The target was UPF0102 protein CAP35_10825 from Chitinophagaceae.

Target sequence: MGKHKETGIKGEHIAENFLLKKGYNVLFTNWRSGKKEVDIIAETAGTIVIVEVKTRRNFDFGFPEEAVTPAKQAHLKAAAEVFFDQNRQYQDVRFDIISILLKGDAVAEIKHFEDAFY

Starting nanobody sequence, numbered sequentially along the chain: QVQLVESGGGLVQVGGSLRLSCVVSGSIPSVNFLGWYRQAPGKRREMVADIGRRGLKFYAGSVKGRFTISRDNAKKTSYLQMNNVKPEDTGVYYCRLLEPTEYWGQGTQVTVSS

Structure prediction before any mutation:
């Protein structure tokens, strides 16, 4: 397993803990339904939060909207539709990005971009 | 060729209401996400609302509770009901089809006056 995959897995775990500490209800990590994939599905105050996690080990970081192409937007939005079909008690959705900078084993920075894209 | 045609823009008083429509025409196998963006002078284009083929709705925080998006799949049409409009709602409203190729309409002007 390469360092990039290990970095991504570690980042998703860090993001989960970060959300839990902020009082979010983390419903799923690595949620899948058919070909649909979502890093984290959380809930806060009745709103479903679809979270894309970006993990990096250097300072070269783009803007949040540049990290989510139209194709990725379509993917995440389609996944949200499937999730809501399976969980009809929810009506509101939000799309967030959590960006994590790692330095060795340490977290150097966590940024949480709420309503980062649609 | 796919075309998106917005209609319903115009002048509206603060606190008033306006309804926008976007019709998709042309040869396209399906209409997935058919939503609305807006751009005020000197500002970046921002998402307002979107609606998926299955009916899931997406709203910018600034318009939640005031705007309602809906769609008519048979007519390939998206509607944006704008209620309790504010001066900051002024701008050009663009229809966007995401499939996952992105298509844009020409825009329709909404001007909120006191």
């Amino acid at each position: 397993m390469g360092k990039h995959k290990e970095t991504g897995i570690k980042g998703e775990h860090i993001a989960e803990n970060f959300l839990l500490k902020k009082g979010y209800n983390v419903l799923f990590t690595n949620w899948r339904s058919g070909k649909k994939e979502v890093d984290i599905i959380a809930e806060t105050a009745g709103t479903i939060v679809i979270v894309e996690v970006k993990t990096r080990r250097n300072f070269d970081f783009g803007f949040p909207e540049e990290a989510v192409t139209p194709a990725k937007q379509a993917h995440l939005k389609a996944a949200a539709e499937v999730f809501f079909d399976q969980n009809r008690q929810y009506q509101d959705v939000r799309f967030d990005i959590i960006s994590i900078l790692l330095k060795g084993d340490a977290v150097a920075e966590i940024k949480h971009f709420e309503d980062a894209f649609y | 060729q796919v075309q998106l045609v917005e209609s319903g823009g115009g002048l509206v008083q603060v606190g008033g209401s306006l309804r926008l429509s976007c019709v998709v025409s042309g040869s396209i196998p399906s209409v997935n996400f058919l939503g609305w963006y807006r751009q005020a002078p000197g500002k970046r284009r921002e998402m307002v609302a979107d609606i998926g083929r299955r009916g899931l709705k997406f709203y910018a925080g600034s318009v939640k509770g005031r705007f309602t998006i809906s769609r008519d799949n048979a007519k390939k049409t998206s509607y944006l009901q704008m209620n309790n409009v504010k001066p900051e709602d002024t701008g050009v409203y663009y229809c966007r089809l995401l499939e996952p190729t992105e298509y844009w309409g020409q825009g329709t002007q909404v001007t909120v006056s006191s």

All structures and binding outcomes reported here were computed rather than measured.

## Step 1: G52A

Binder Gly52, in CDR2, lay in marginal contact with the target's helical Glu81. Against the starting design, the first incumbent, G52A was predicted to give a much poorer binder. The variant could not be placed reliably on the target. The added methyl may have crowded the helix or disturbed a backbone conformation that favors glycine.

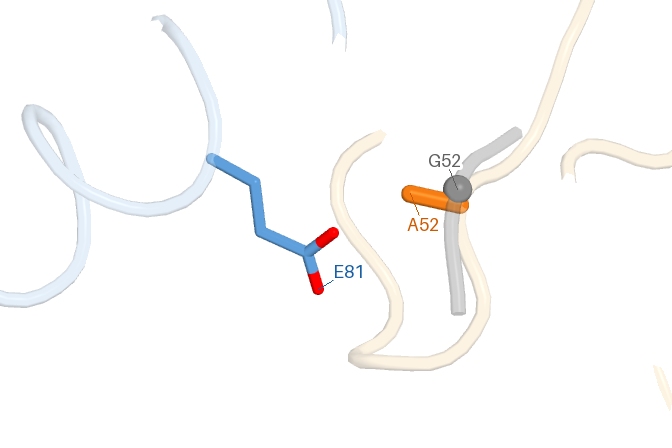
G52A near target Glu81, with the old side chain in gray, the new one in orange and target residues in blue. Dashes in these pictures mark polar contacts in a single prediction; only those that persist from model to model count as bonds in the text.

## Step 2: L98M

Binder Leu98, in CDR3, rested against the target's helical Pro70, Gln73 and Ala74. With L98M, the binder was likely much looser than the incumbent. No dependable binding mode emerged. Methionine is also hydrophobic, but its longer, flexible chain may have fitted this surface less well than branched leucine.

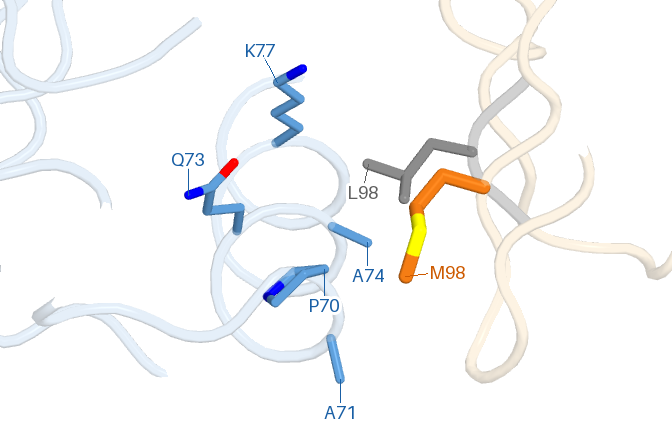
L98M with target Pro70, Ala71, Gln73, Ala74 and Lys77.

## Step 3: F58L/P100T

Binder Phe58, in CDR2, contacted target Lys77, Val93, Phe95 and Tyr118, while Pro100, in CDR3, lay against target Ala71. The predicted affinity of F58L/P100T came out ahead, and this variant became the incumbent.

Leu58 kept only the Phe95 contact, and Thr100 formed a backbone-to-backbone hydrogen bond with Ala71. Binder Leu56 also reached target Val93, and binder Leu98 reached target Lys77. A smaller residue at 58 and a less constrained backbone at 100 may have let the loops settle, but this step could not separate their effects.

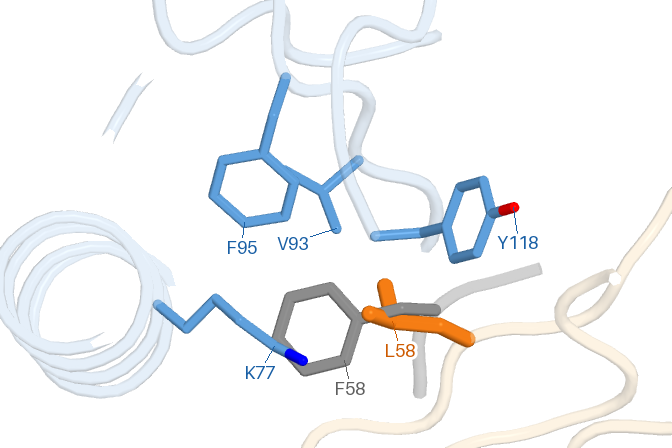
F58L with target Lys77, Val93, Phe95 and Tyr118.

## Step 4: F33R

Binder Phe33, in CDR1, lay against Lys77 and Glu81 on the target helix. Modeling suggested that F33R cost the binder much of its affinity. The variant had no well-defined position on the target. Although arginine could in principle pair with Glu81, it removed a flat, nonpolar ring and probably brought positive charge close to Lys77.

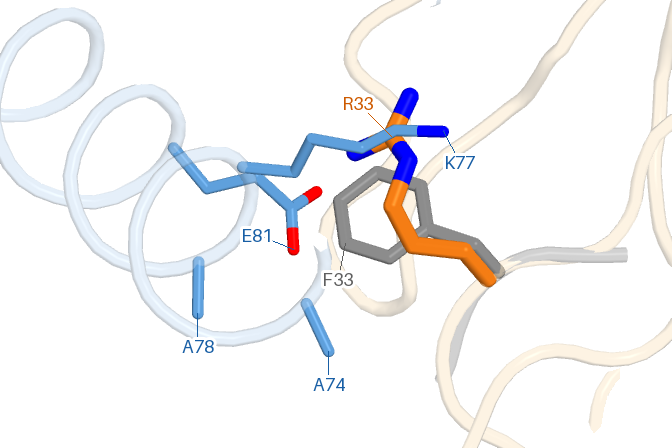
F33R, overlaid on the earlier design's pose, with target Ala74, Lys77, Ala78 and Glu81.

## Step 5: R53Y

Binder Arg53, in CDR2, only grazed target Glu81. R53Y was predicted to help binding and was carried forward with F58L/P100T.

Tyr53 likewise made little contact with Glu81. Elsewhere, binder Leu58 gained contact with target Val93, and binder Tyr37 lost its hydrogen bond to the backbone of target Tyr118. The local contacts did not explain the gain, which may have reflected a subtle change in how CDR2 sat.

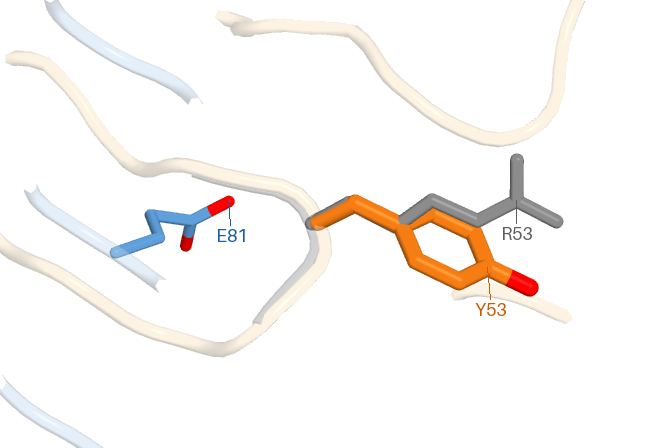
R53Y near target Glu81.

## Step 6: F33I

Binder Phe33 now covered target Lys77, Ala78 and Glu81. Compared with the incumbent, the binder carrying F33I showed a large predicted loss of affinity. Its placement was uncertain. Isoleucine preserved nonpolar character, so the site appeared to need more than that, perhaps the breadth and flatness of a ring.

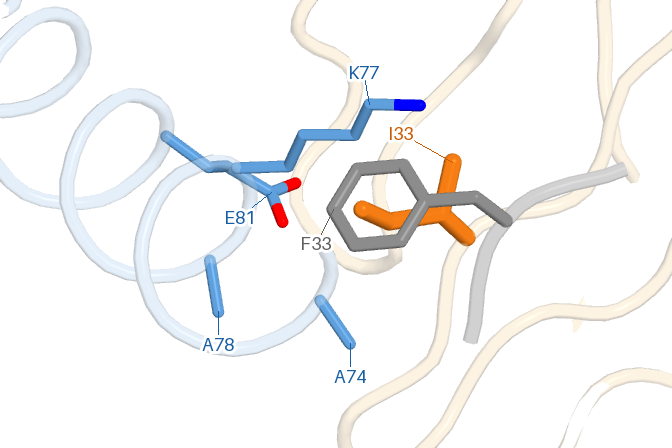
F33I with target Ala74, Lys77, Ala78 and Glu81.

## Step 7: L58F

Binder Leu58 contacted the target's strand residues Val93 and Phe95. Against the incumbent, the reversion L58F was predicted to leave a poorer binder. Phe58 kept both contacts and regained target Lys77, so touching more of the target was not in itself an advantage. This isolated a preference for leucine, possibly because the ring crowded the space between helix and strand.

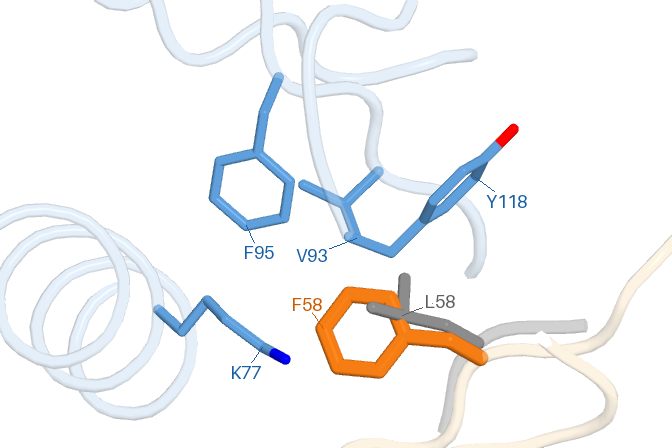
L58F with target Lys77, Val93, Phe95 and Tyr118.

## Step 8: L98M

In the current incumbent, binder Leu98 touched target Pro70 and Ala74. The L98M variant was likely the looser binder of the two.

Met98 retained only Ala74. Binder Tyr53 gained a backbone hydrogen bond to target Glu81, but binder Phe33 lost target Ala78, and binder Leu56 and Leu58 both lost target Val93. A poorer fit in CDR3 thus seemed to loosen packing across the interface.

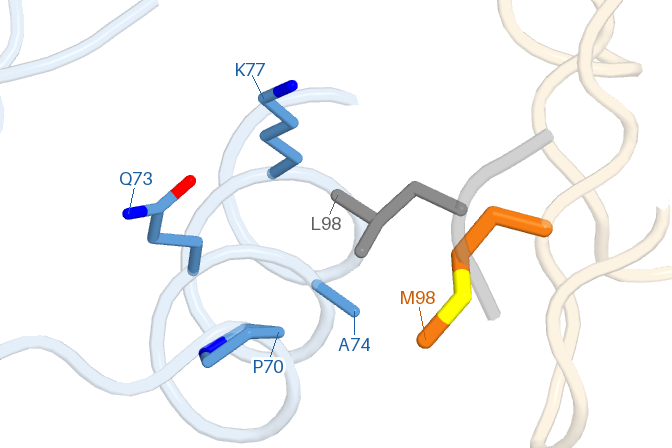
L98M with target Pro70, Gln73, Ala74 and Lys77.

## Step 9: G52A

Binder Gly52 still had only slight contact with target Glu81. The predicted affinity of G52A came out far behind the incumbent's. Again, no reliable complex was obtained, suggesting that the substitutions carried forward had not made room for a side chain here.

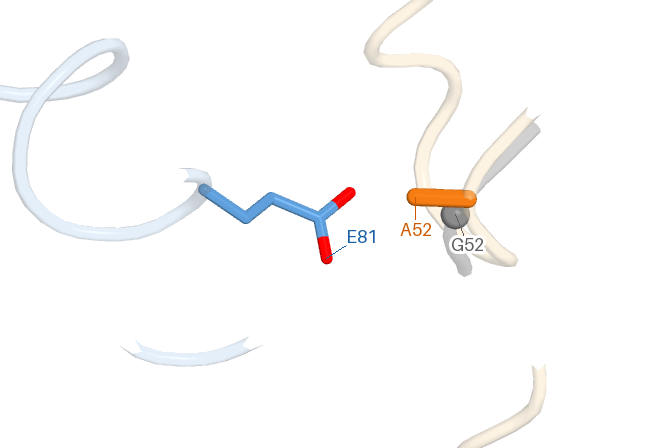
G52A near target Glu81.

## Step 10: L56Y

Binder Leu56, in CDR2, nestled against target Ala80, Glu81, Phe84 and Val93, and its backbone hydrogen-bonded to Glu81. Modeling suggested that L56Y sharply reduced affinity.

Tyr56 still touched Glu81 and Phe84 but lost the other contacts and the hydrogen bond. Binder Phe33 lost target Glu81 and binder Leu58 lost target Phe95, although binder Tyr37 gained packing and a hydrogen bond with target Tyr118. The phenol ring was probably too large for the site and pulled the backbone away from Glu81.

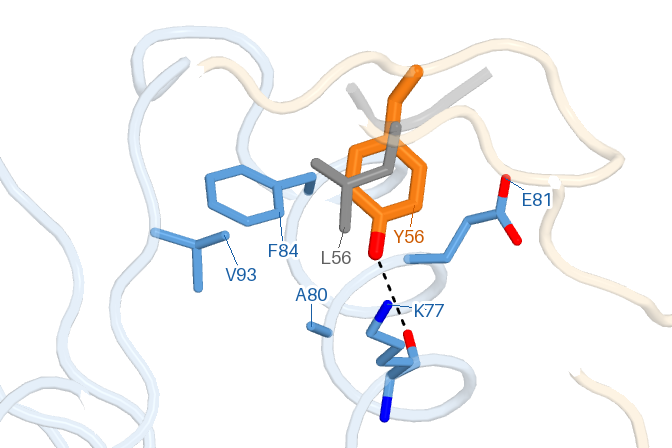
L56Y with target Lys77, Ala80, Glu81, Phe84 and Val93.

## Step 11: D50K

Binder Asp50, in CDR2, formed a salt bridge with target Lys77. D50K was predicted to hinder binding severely. The variant adopted no trustworthy orientation on the target. The charge reversal probably replaced attraction with repulsion, at a lysine that already had binder Arg96 nearby in the starting design.

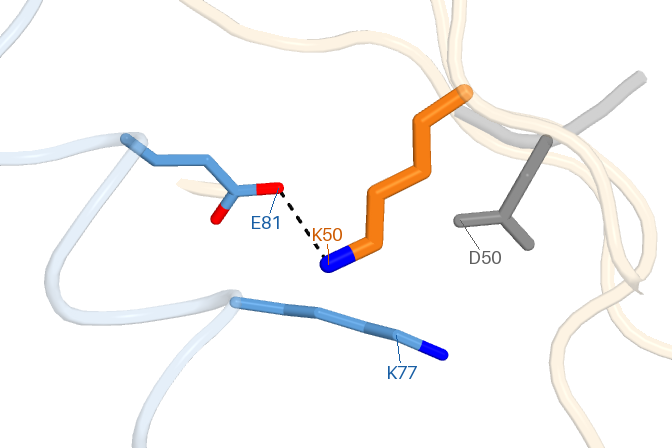
D50K with target Lys77 and Glu81.

## Step 12: L58F/L98M

Binder Leu58 lay against target Val93 and Phe95, and binder Leu98 against target Pro70 and Ala74. Compared with the incumbent, L58F/L98M showed a large loss of predicted affinity.

Both positions kept their partners, and Phe58 added target Lys77. However, binder Leu56 lost target Val93, and binder Glu102 lost target Pro70. Each substitution had been unfavorable alone in this background, and their penalties appeared to accumulate.

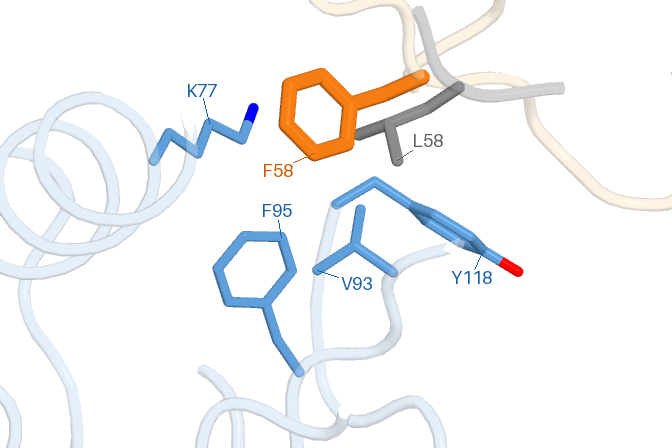
L58F with target Lys77, Val93, Phe95 and Tyr118.

## Step 13: F33R

Binder Phe33 spanned target Lys77, Ala78 and Glu81. Against the incumbent, F33R was predicted to yield a far poorer binder. As in step 4, its position on the target was unresolved, consistent with a flexible cation being a poor substitute for a ring beside Lys77.

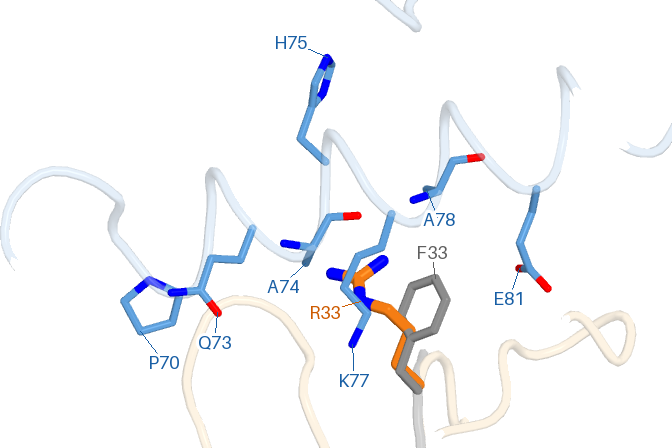
F33R, overlaid on the earlier design's pose, with target residues including Ala74, Lys77, Ala78 and Glu81.

## Step 14: L56P

Binder Leu56 combined contacts to target Ala80, Glu81, Phe84 and Val93 with a backbone hydrogen bond to Glu81. With L56P, binding was likely much looser than for the incumbent.

Pro56 lost Ala80 and the hydrogen bond, and the binder shifted. The salt bridges from binder Asp50 to target Lys77 and from binder Arg54 to target Asp85 broke, and binder Phe33 left target Ala78. New backbone hydrogen bonds, from binder Tyr53 to target Glu81 and binder Lys57 to target Gln91, apparently did not compensate. Proline lacks an amide hydrogen and restricts the backbone, either of which could have unseated CDR2.

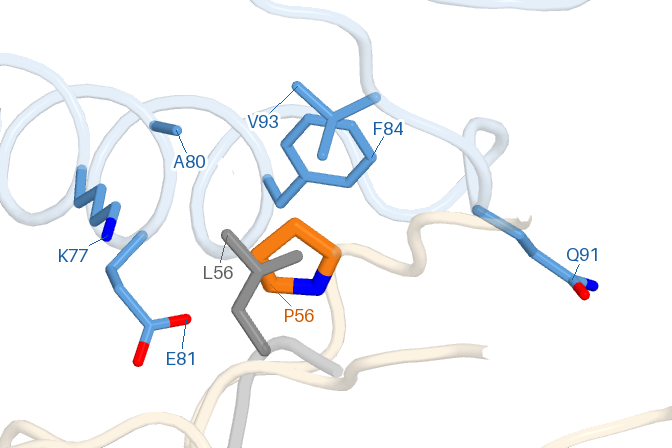
L56P with target Lys77, Ala80, Glu81, Phe84, Gln91 and Val93.

## Step 15: Y53L

Binder Tyr53 lay just within reach of target Glu81. The predicted affinity of Y53L came out behind the incumbent's. Leu53 made the same marginal contact, leaving the difference unexplained. Since tyrosine had now outperformed both arginine and leucine, its ring or hydroxyl may have mattered more than simple removal of a charge.

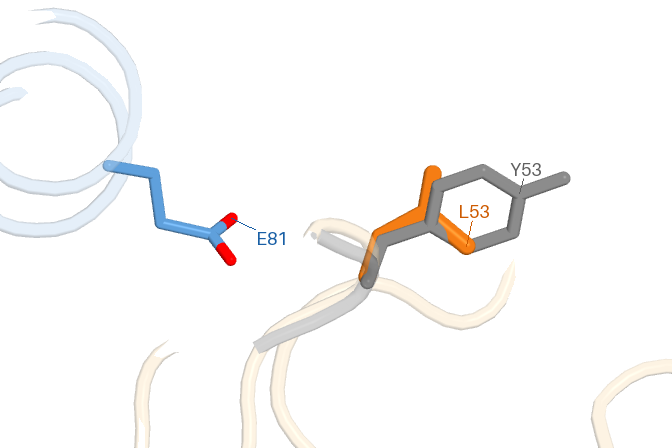
Y53L near target Glu81.

## Step 16: L56V

Binder Leu56 occupied the site bounded by target Ala80, Glu81, Phe84 and Val93, with its backbone bonded to Glu81. Modeling suggested that the binder roughly retained its affinity upon L56V, and the incumbent was kept.

Val56 lost Ala80 and Val93 but preserved the hydrogen bond and the contacts with Glu81 and Phe84. Binder Phe33 gained target Ala74, and binder Tyr53 settled against target Ala78 and Glu81. Because tyrosine and proline had both lost the hydrogen bond, keeping it seemed more important than filling the site completely.

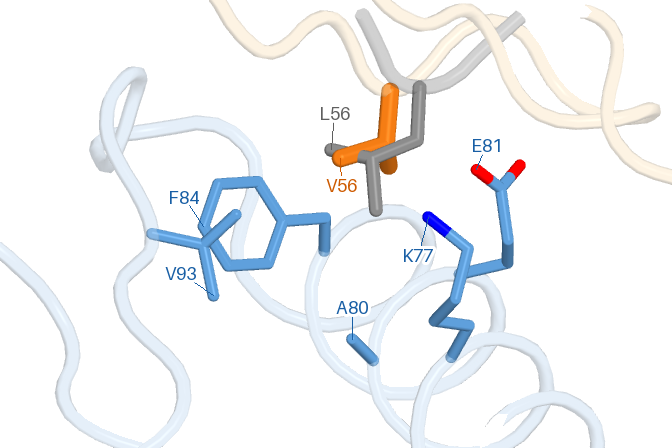
L56V with target Lys77, Ala80, Glu81, Phe84 and Val93.

## Step 17: F33L

Binder Phe33 rested across target Lys77, Ala78 and Glu81. F33L was predicted to hinder binding greatly. No credible complex resulted. Leucine thus fared like isoleucine and arginine, supporting the inference that this stretch of helix favored a broad aromatic face.

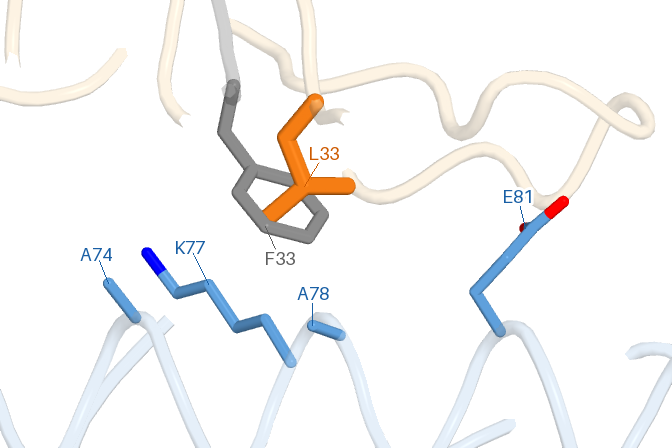
F33L with target Ala74, Lys77, Ala78 and Glu81.

## Step 18: T100G

Binder Thr100, in CDR3, by now only brushed target Pro70 and Ala71. The binder carrying T100G showed a gain in predicted affinity and became the incumbent.

Gly100 restored the backbone-to-backbone hydrogen bond with Ala71, and binder Phe33 gained contact with target Ala74. Threonine had made that bond in step 3, so glycine was not essential for it, but removing the side chain probably eased the loop's approach to the helix.

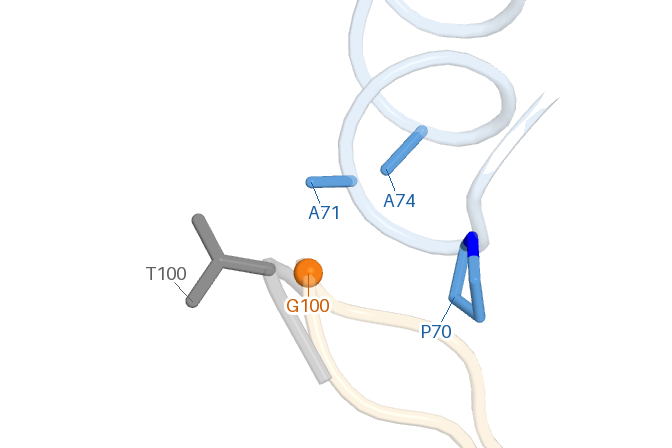
T100G with target Pro70, Ala71 and Ala74.

## Step 19: G52A

In the new incumbent, the backbone of binder Gly52 hydrogen-bonded to target Glu81. Against it, G52A was predicted to leave a much poorer binder. Once more, the variant could not be positioned reliably. The close approach of this backbone to Glu81 probably left no space even for a methyl group.

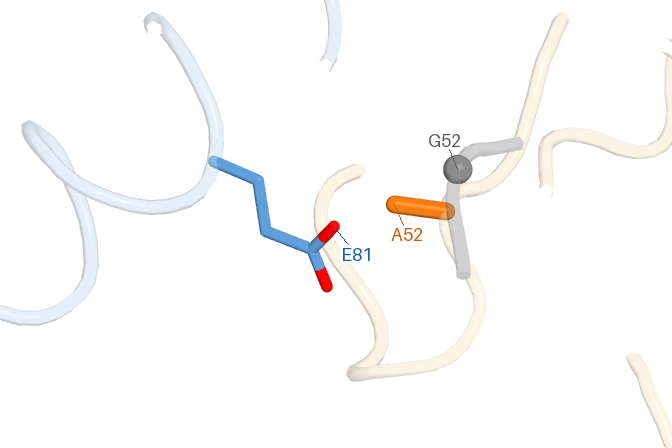
G52A near target Glu81.

## Final design and the target's preferences

The best design was the incumbent from step 18, carrying R53Y/F58L/P100G relative to the start. It was predicted to bind far better than the starting nanobody, and its interface was modeled with confidence.

Final sequence: QVQLVESGGGLVQVGGSLRLSCVVSGSIPSVNFLGWYRQAPGKRREMVADIGYRGLKLYAGSVKGRFTISRDNAKKTSYLQMNNVKPEDTGVYYCRLLEGTEYWGQGTQVTVSS

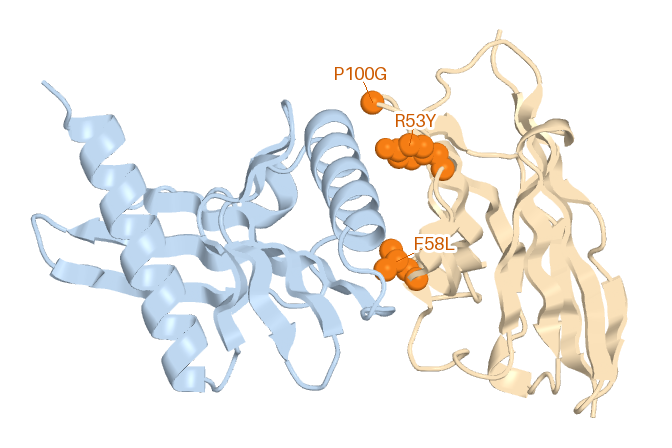
The whole final complex, with the target in pale blue, the binder in pale orange and side chains that differ from the start as orange spheres.

The predictions favored a CDR2 backbone held closely around target Glu81, which in the final model formed hydrogen bonds with the backbones of binder Gly52, Tyr53, Arg54 and Leu56. Position 52 needed glycine rather than alanine. Position 53 did best with tyrosine, which finally lay against target Ala78 and Glu81. Position 56 suited a branched aliphatic residue, leucine or valine, beside target Phe84.

Along the target helix, the predictions favored phenylalanine at binder position 33, covering Ala74, Lys77, Ala78 and Glu81, and aspartate at 50, paired with Lys77. In CDR3, they favored leucine at 98, against target Pro70, Gln73, Ala74 and Lys77, and glycine at 100, with its backbone bonded to target Ala71. Binder position 58 preferred leucine over target Val93, Phe95 and Tyr118. Salt bridges from binder Arg54 to target Asp85 and from binder Lys64 to target Asp92 were also modeled, though neither binder residue was varied.

The changes to avoid, according to the predictions, were added bulk at binder positions 52, 56 and 58, proline at 56, methionine at 98, loss of the ring at 33, and positive charge at 33 or 50, next to target Lys77.